A binding site made of helices and adjoining loops poses a mixed chemical problem: exposed hydrocarbon lies beside charged side chains and backbone groups, and a partner that displaces water must accommodate them all. Here the target was an S-layer homology domain-containing protein from Solibacillus sp., and the binder was a 123-residue nanobody.

Target sequence: MQRANVIHGSDGYFNPEGTLTRGQFAKILSLTMGIEAKGSATFQDVKSDYWAAGYISALADCNIVGGDRGNYKPNAPVTRAQFVAMLKRALHQ

Starting nanobody: QVQLVESGGGLVQAGGSLRLSCAASESTFTILIVGWFRQAPGPEREFVATILWDGGRTYYRNSVKGRFTISRDNAKNTVYLQMNNMKPEDTAVYYCAAIGSDPSDPDKLYLYWGQGTQVTVSS

Co-folded model of the target and the binder:
């Protein structure tokens, strides 16, 4: 069964019972920083029509987020270390 | 289990003020960041304001800077959004959101949303 906390595309914030994912946090950071969701960076596991793709690409272009061996892992939980690092980079511009 | 409860919404005339509150039900939840988002008719929630728990640093959407103030009361586990000089464009459902962890497993982060509170600004 799919988890009920994953709600379609633009509703990626609405997660009543799940851990924070890397895709959700990318959207939150991009919106908070006022970064337009248009970027050129790509990841093998992030299709262009994925609901968070623009946010992820834009943050990657700014070196706020990164992947591993071409993968971003947008549905993986954000670790505390990743949260701190991404937030620090975003806040220091 | 954490619940976020928003209150303070309602109807206000343009130029008026409202104060929203967001109270967390679980006192042992370690809050890292709290923010307010809003949703007018349409699919996207937009960022309004956020406050970091450790240093109290705040960030605002450009269109609300100088009009809205986010603050916190750590003793009450409550965050406030003071909204002044309100405009019809501020009409939306306002949601409180928090990222944090349970002390028993501090490496797992969770995102919680409140139920939303309607704010309507009439001209």
């Amino acid at each position: 069964m799919q988890r009920a906390n994953v709600i379609h595309g633009s509703d990626g914030y609405f997660n009543p019972e799940g851990t924070l994912t890397r895709g959700q946090f990318a959207k939150i950071l991009s919106l908070t920083m006022g970064i337009e969701a248009k970027g050129s960076a790509t990841f093998q596991d992030v299709k262009s029509d994925y609901w968070a793709a623009g946010y992820i690409s834009a943050l990657a272009d700014c070196n706020i987020v990164g992947g591993d061996r071409g993968n971003y892992k947008p549905n993986a939980p954000v670790t505390r270390a990743q949260f701190v690092a991404m937030l620090k980079r975003a806040l220091h511009q | 289990q954490v619940q976020l409860v928003e209150s303070g919404g309602g109807l206000v005339q343009a130029g008026g003020s409202l104060r929203l509150s967001c109270a967390a039900s679980e006192s042992t939840f370690t809050i890292l960041i709290v923010g307010w988002f809003r949703q007018a008719p349409g699919p996207e929630r937009e960022f309004v304001a956020t406050i970091l728990w450790d240093g109290g640093r705040t960030y605002y959407r450009n269109s609300v800077k100088g009009r809205f103030t986010i603050s916190r009361d750590n003793a009450k586990n409550t965050v406030y959004l003071q909204m002044n000089n309100m405009k019809p464009e501020d009409t939306a459902v306002y949601y409180c959101a928090a990222i944090g962890s349970d002390p028993s497993d501090p490496d797992k982060l969770y995102l919680y949303w409140g139920q939303g509170t309607q704010v309507t600004v009439s001209s």

All structures and binding outcomes were computational estimates, and none was measured. Residues are numbered sequentially along each chain, without an antibody numbering scheme.

In the starting model, the nanobody's CDR3 loop lay against target residues Gly18 to Leu20 and the helical residues Phe25, Ile28, Arg80 and Phe83. CDR1 also reached Arg80 and Phe83, CDR2 met Thr32, Leu87 and Leu91, and the framework touched Lys27, Leu31 and Thr32. Every mutation was made in the nanobody, on the current lead, meaning the best design so far.

The first trial changed Ile99 to Glu in CDR3, and predicted binding was greatly reduced. The isoleucine had rested against the target's Leu20, Phe25 and Phe83, whereas the variant could not be placed reliably. Burying a carboxylate among these nonpolar groups would probably cost hydration with little in return.

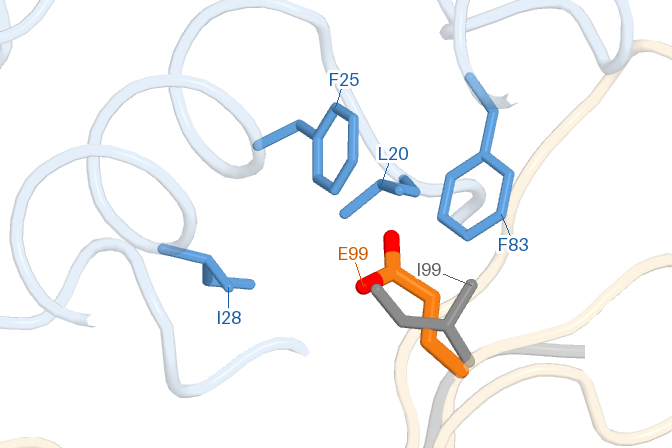
Ile99 to Glu, laid onto the earlier pose near target Leu20, Phe25 and Phe83, with the old side chain gray, the new one orange and target residues blue. Each close-up shows one of several predicted models, with close polar atoms joined by dashes; the text goes by what most predictions agree on, which may be fewer bonds.

Changing Leu109 to Glu, also in CDR3, was predicted to be severely damaging. The leucine had contacted target Arg80 and Phe83 while its backbone hydrogen-bonded to Leu20. No dependable complex emerged, suggesting that a nearby arginine could not compensate for placing charge against an aromatic ring.

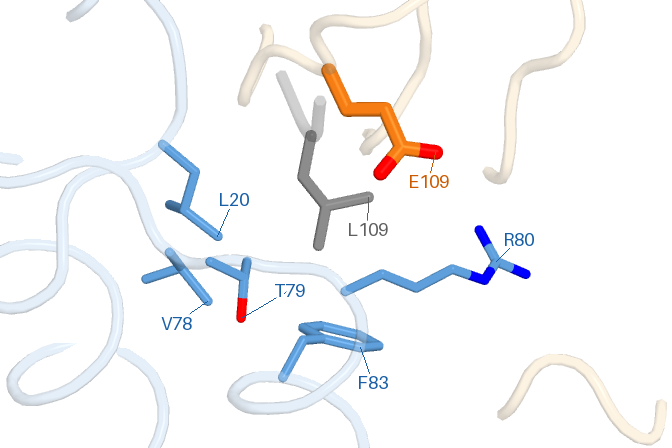
Leu109 to Glu, laid onto the earlier pose near target Leu20, Arg80 and Phe83.

The next trial combined Leu111 to Phe with Tyr112 to Phe in CDR3, and predicted binding was reduced. Leu111 had fitted against target Leu20 and Ile28, while Tyr112 only grazed Pro16. The new arrangement was uncertain, and the two effects could not be separated.

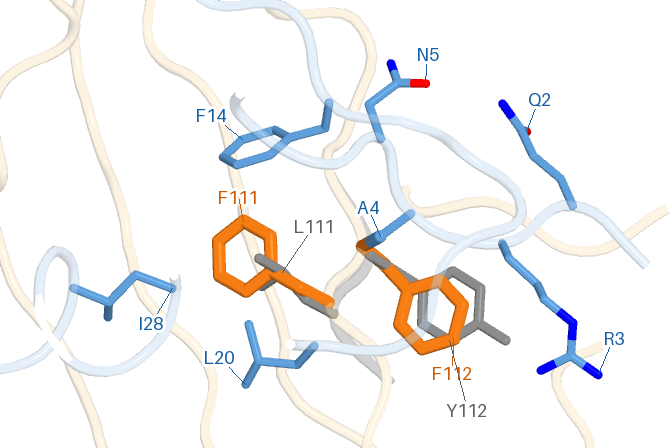
Leu111 to Phe and Tyr112 to Phe, with target Phe14, Leu20 and Ile28.

With Leu109 to Asn, predicted binding was sharply reduced. The contacts with target Arg80 and Phe83 gave way to an unreliable model. Asparagine is neutral and near leucine in size, so polarity alone appeared to be a liability here.

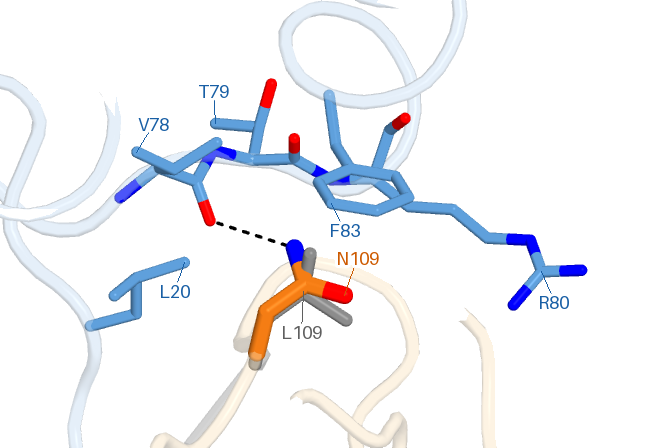
Leu109 to Asn, with target Leu20, Arg80 and Phe83.

Pairing Ile33 to Val in CDR1 with Leu111 to Gln was predicted to be highly damaging, and left no trustworthy pose. Valine shortened a side chain that had touched target Phe83, and glutamine put an amide where leucine had met Leu20 and Ile28. Either could have weakened nonpolar packing.

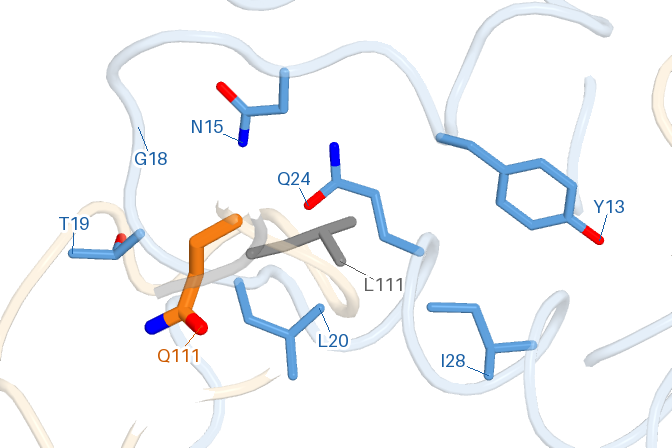
Leu111 to Gln, laid onto the earlier pose near target Leu20, Gln24 and Ile28.

Tyr110 to Phe in CDR3 was predicted to be tolerated, with binding essentially unchanged. Although the pose shifted, the ring still lay on target Gly18 and Thr19, so the hydroxyl seemed dispensable. With no clear gain, the current lead kept tyrosine.

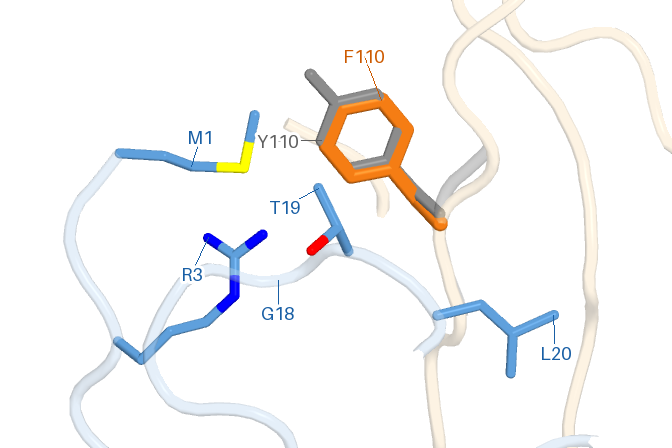
Tyr110 to Phe, with target Gly18 and Thr19.

Predicted binding was reduced when Leu32 to Val in CDR1 accompanied Tyr110 to Ile. Leu32 had reached target Arg80 and Phe83, and Tyr110 had covered Gly18 and Thr19. A shorter reach or the loss of a flat ring might have been responsible, but the variant's position was too uncertain to say.

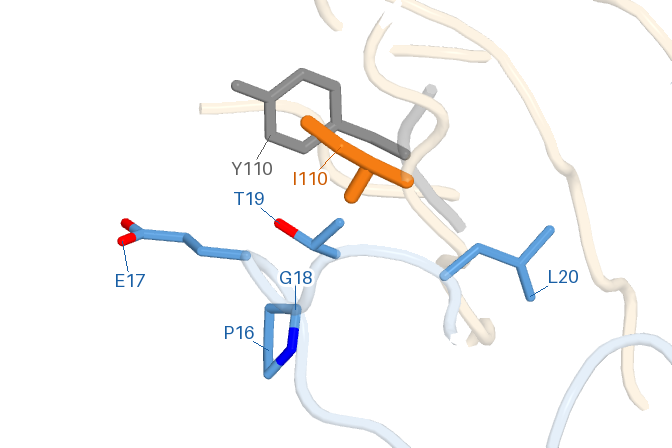
Tyr110 to Ile, with target Glu17, Gly18 and Thr19.

Ile99 to Gln together with Tyr110 to Arg was predicted to be very damaging. No credible complex replaced the old contacts. A polar group facing target Leu20, Phe25 and Phe83 recalled the glutamate result, although arginine over Gly18 and Thr19 may also have contributed.

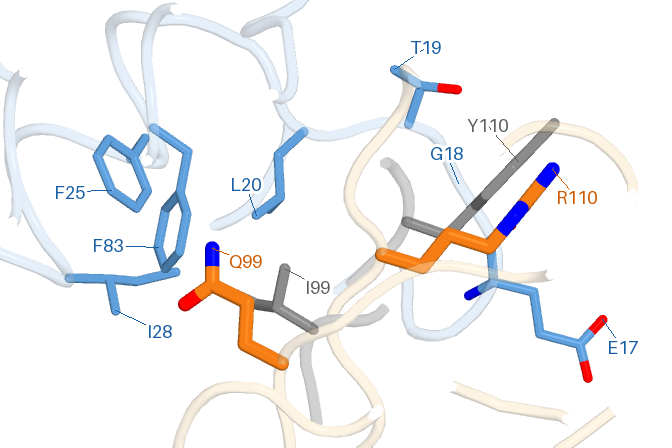
Ile99 to Gln and Tyr110 to Arg, with target Gly18, Thr19, Leu20, Phe25 and Phe83.

For Tyr59 to Leu in CDR2 combined with Leu111 to Gly, predicted binding was reduced. The first removed a ring from target Leu91, and the second removed the whole side chain facing Leu20 and Ile28. Lost packing at either site was plausible, though the variant had no well-defined placement.

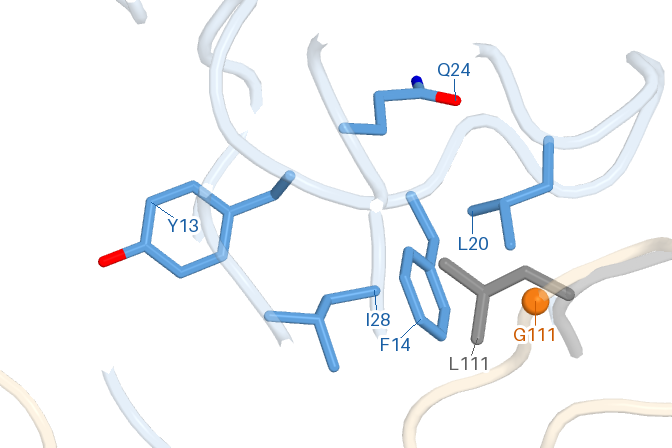
Leu111 to Gly, with target Leu20, Gln24 and Ile28.

Ser101 to Ile in CDR3 was predicted to be advantageous, and the variant became the current lead. Serine had only brushed target Arg80, whereas isoleucine settled against it, probably exploiting the hydrocarbon part of the arginine. The pose also shifted: nanobody Thr50 gained a hydrogen bond to target Thr32, Lys108 reached Pro77 and Leu109 packed against Leu20. The Leu32 contact with Arg80, the Ile99 contact with Phe83 and the Glu44 salt bridge to Lys27 were lost, so the benefit may not have been purely local.

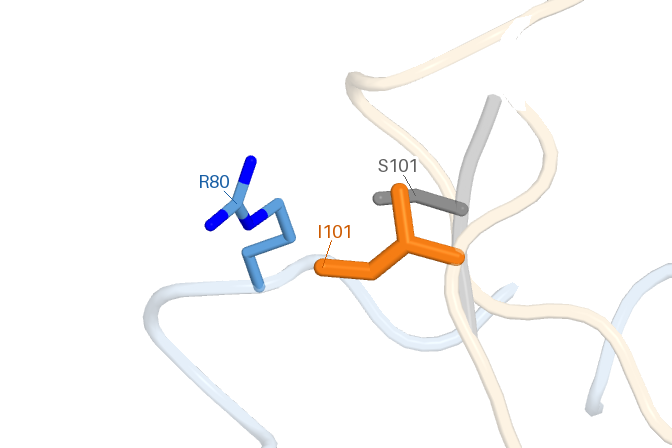
Ser101 to Ile, with target Arg80.

Returning Ile101 to Ser while changing Lys108 to Asn in CDR3 greatly reduced predicted binding. Serine again scarcely reached target Arg80, and asparagine merely skimmed Thr19 and Pro77, where the longer lysine had packed. The Thr50 hydrogen bond also disappeared. Both shorter side chains may have contributed.

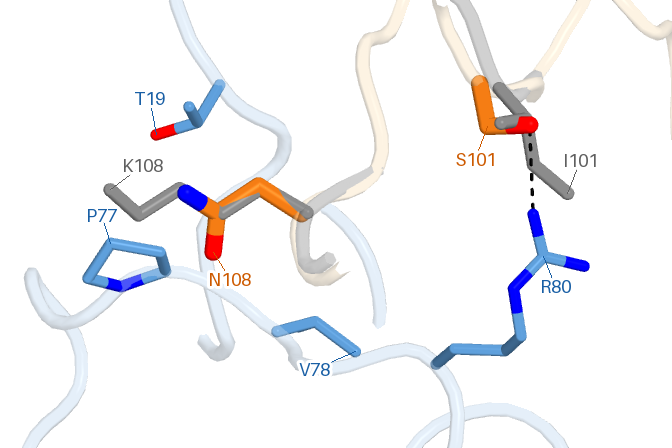
Lys108 to Asn and Ile101 to Ser, with target Thr19, Pro77 and Arg80.

Leu111 to Val was predicted to be strongly damaging. Valine kept the contact with target Leu20 but lost Ile28, along with the backbone hydrogen bond to Gly18 present in the current lead. Being nonpolar was apparently insufficient without leucine's shape.

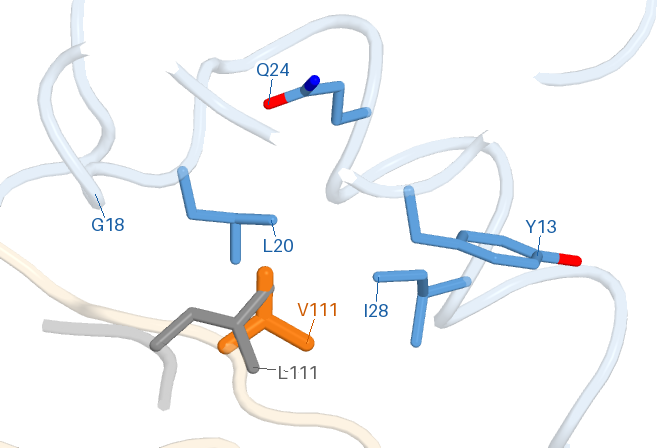
Leu111 to Val, with target Gly18, Leu20 and Ile28.

When Thr50 to Gln in CDR2 was combined with Tyr110 to Gln, predicted binding was reduced. Gln50 preserved both packing and hydrogen bonding with target Thr32, and Gln110 traded packing on Thr19 for a hydrogen bond to its backbone. Nanobody Leu109 gained a backbone bond to Val78, but CDR2 lost contacts with Leu91 and Met33 while gaining one with Leu87. Extra hydrogen bonds did not guarantee a better interface.

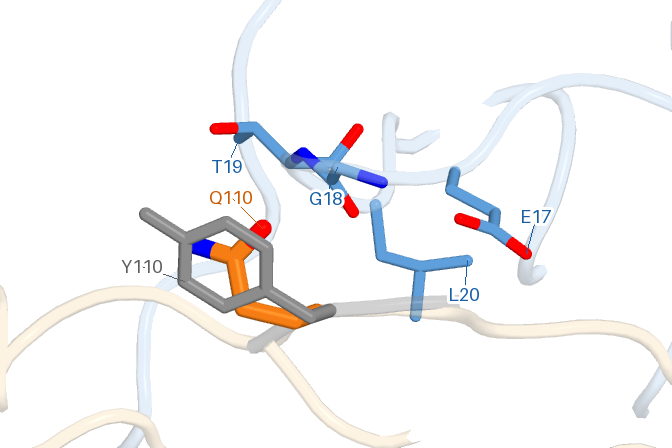
Tyr110 to Gln, with target Gly18 and Thr19.

Leu111 to Phe, now tested alone, sharply reduced predicted binding. The ring retained target Leu20 and Ile28 and added Gln24, the backbone bond to Gly18 survived, and nanobody Lys108 lost Pro77. These contacts did not readily explain so large a penalty, though the ring may have fitted awkwardly.

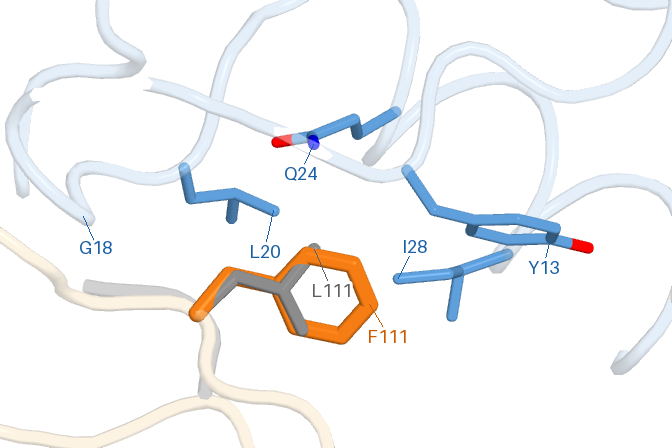
Leu111 to Phe, with target Leu20, Gln24 and Ile28.

Tyr110 to Ser with Leu111 to Trp was predicted to be severely damaging, and the complex could not be modelled with confidence. The pair removed the ring over target Gly18 and Thr19 and placed a much larger group by Leu20 and Ile28. Either might have disturbed the fit.

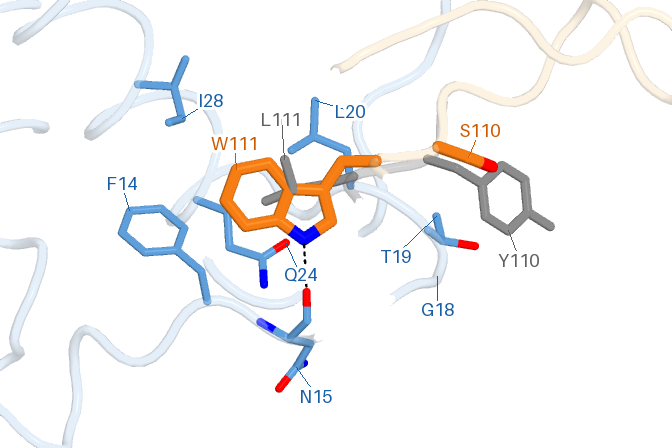
Leu111 to Trp and Tyr110 to Ser, with target Gly18, Thr19, Leu20 and Ile28.

Predicted binding was greatly reduced by Leu109 to His. Leucine in the current lead contacted target Leu20 and Phe83, whereas the histidine variant found no reliable position. As with glutamate and asparagine, a polar side chain seemed ill suited to these neighbours.

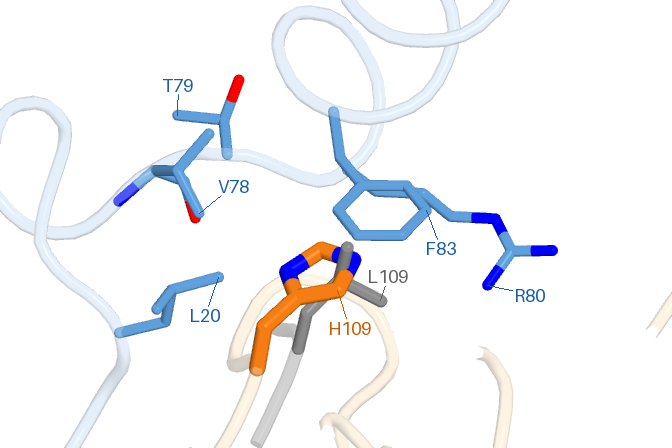
Leu109 to His, with target Leu20, Val78 and Phe83.

Gly100 to Val with Lys108 to Arg, both in CDR3, improved predicted binding, and both were carried forward. Neither residue at position 100 made steady contact with the target, and arginine kept Thr19 while losing Pro77. The contacts did not explain the gain. Valine may have restricted the loop's flexibility, but neither mutation was tested alone.

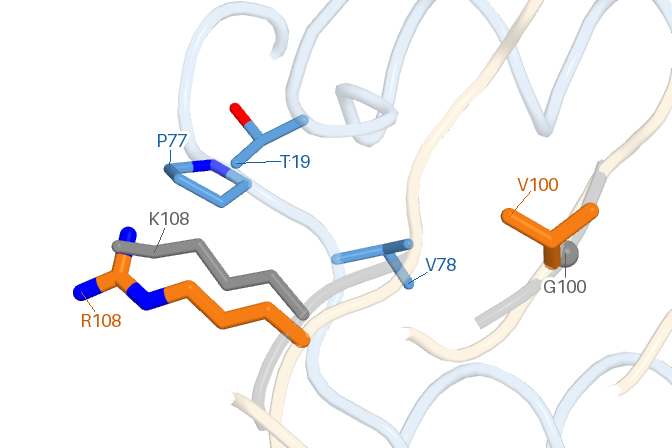
Lys108 to Arg and Gly100 to Val, with target Thr19, Pro77 and Val78.

Pro103 to Leu in CDR3 was predicted to be highly damaging. Neither residue touched the target consistently, yet the pose shifted. Proline constrains the backbone, so it may have held the loop in a useful shape.

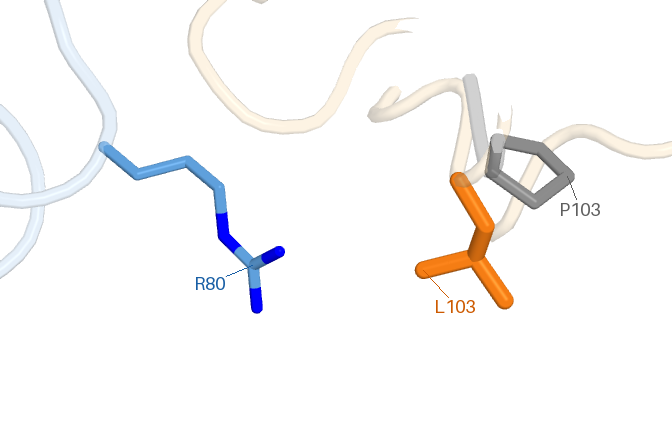
Pro103 to Leu, with target Arg80.

Asp102 to Leu in CDR3 together with Leu109 to Val was predicted to be advantageous, and both entered the current lead. Position 102 made no persistent target contact before or after. In a shifted pose, Val109 kept its packing against target Leu20 and Phe83 and its backbone bond to Leu20, and exchanged packing on Val78 for a backbone hydrogen bond to it. A smaller nonpolar residue may have let the backbones approach, although credit belonged to the pair.

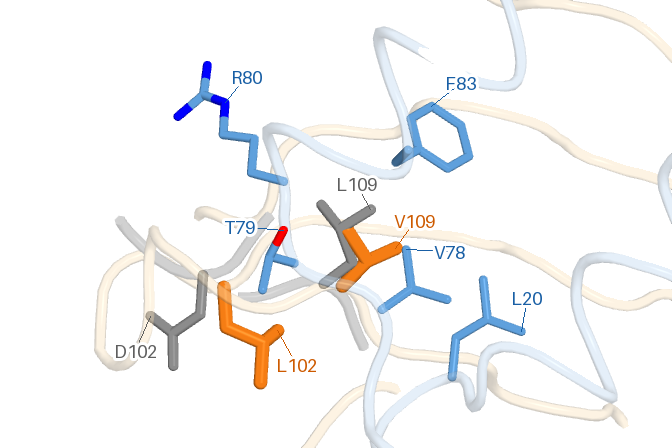
Leu109 to Val and Asp102 to Leu, with target Leu20, Val78 and Phe83.

This variant was the best overall, with a confidently modelled interface and predicted binding greatly improved over the start. It carried Gly100 to Val, Ser101 to Ile, Asp102 to Leu, Lys108 to Arg and Leu109 to Val.

Final nanobody: QVQLVESGGGLVQAGGSLRLSCAASESTFTILIVGWFRQAPGPEREFVATILWDGGRTYYRNSVKGRFTISRDNAKNTVYLQMNNMKPEDTAVYYCAAIVILPSDPDRVYLYWGQGTQVTVSS

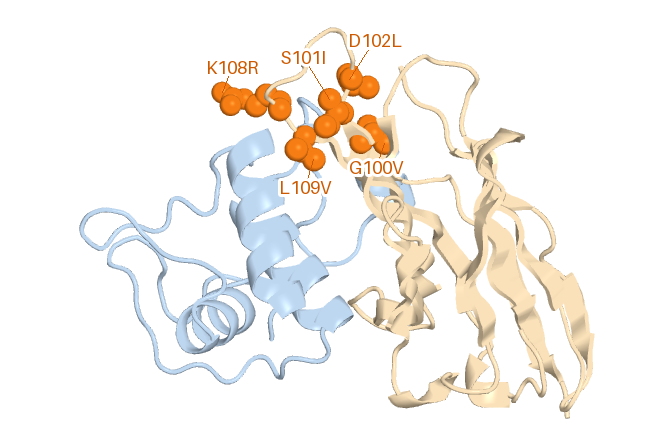
The final complex, with the target pale blue, the nanobody pale orange and side chains differing from the start as orange spheres.

The predictions favored a binder that covered the target's Leu20, Phe25, Ile28 and Phe83 with well-fitting aliphatic side chains: isoleucine at nanobody position 99, valine or leucine at 109, and specifically leucine at 111. Around this core they favored isoleucine at 101 against Arg80, an aromatic ring at 110 over Gly18 and Thr19, and proline at 103. A long basic residue at 108 was also preferred, though only tested in combinations. In the final model, backbone hydrogen bonds joined CDR3 to target Gly18, Leu20, Val78 and Arg80, while CDR1 met Phe83, CDR2 covered Thr32, Met33 and Leu91, and framework Glu44 again paired with Lys27. The predictions argued against polar or charged groups at 99 and 109, against shrinking or enlarging Leu111, and against assuming that a loop residue was free to change because it did not touch the target.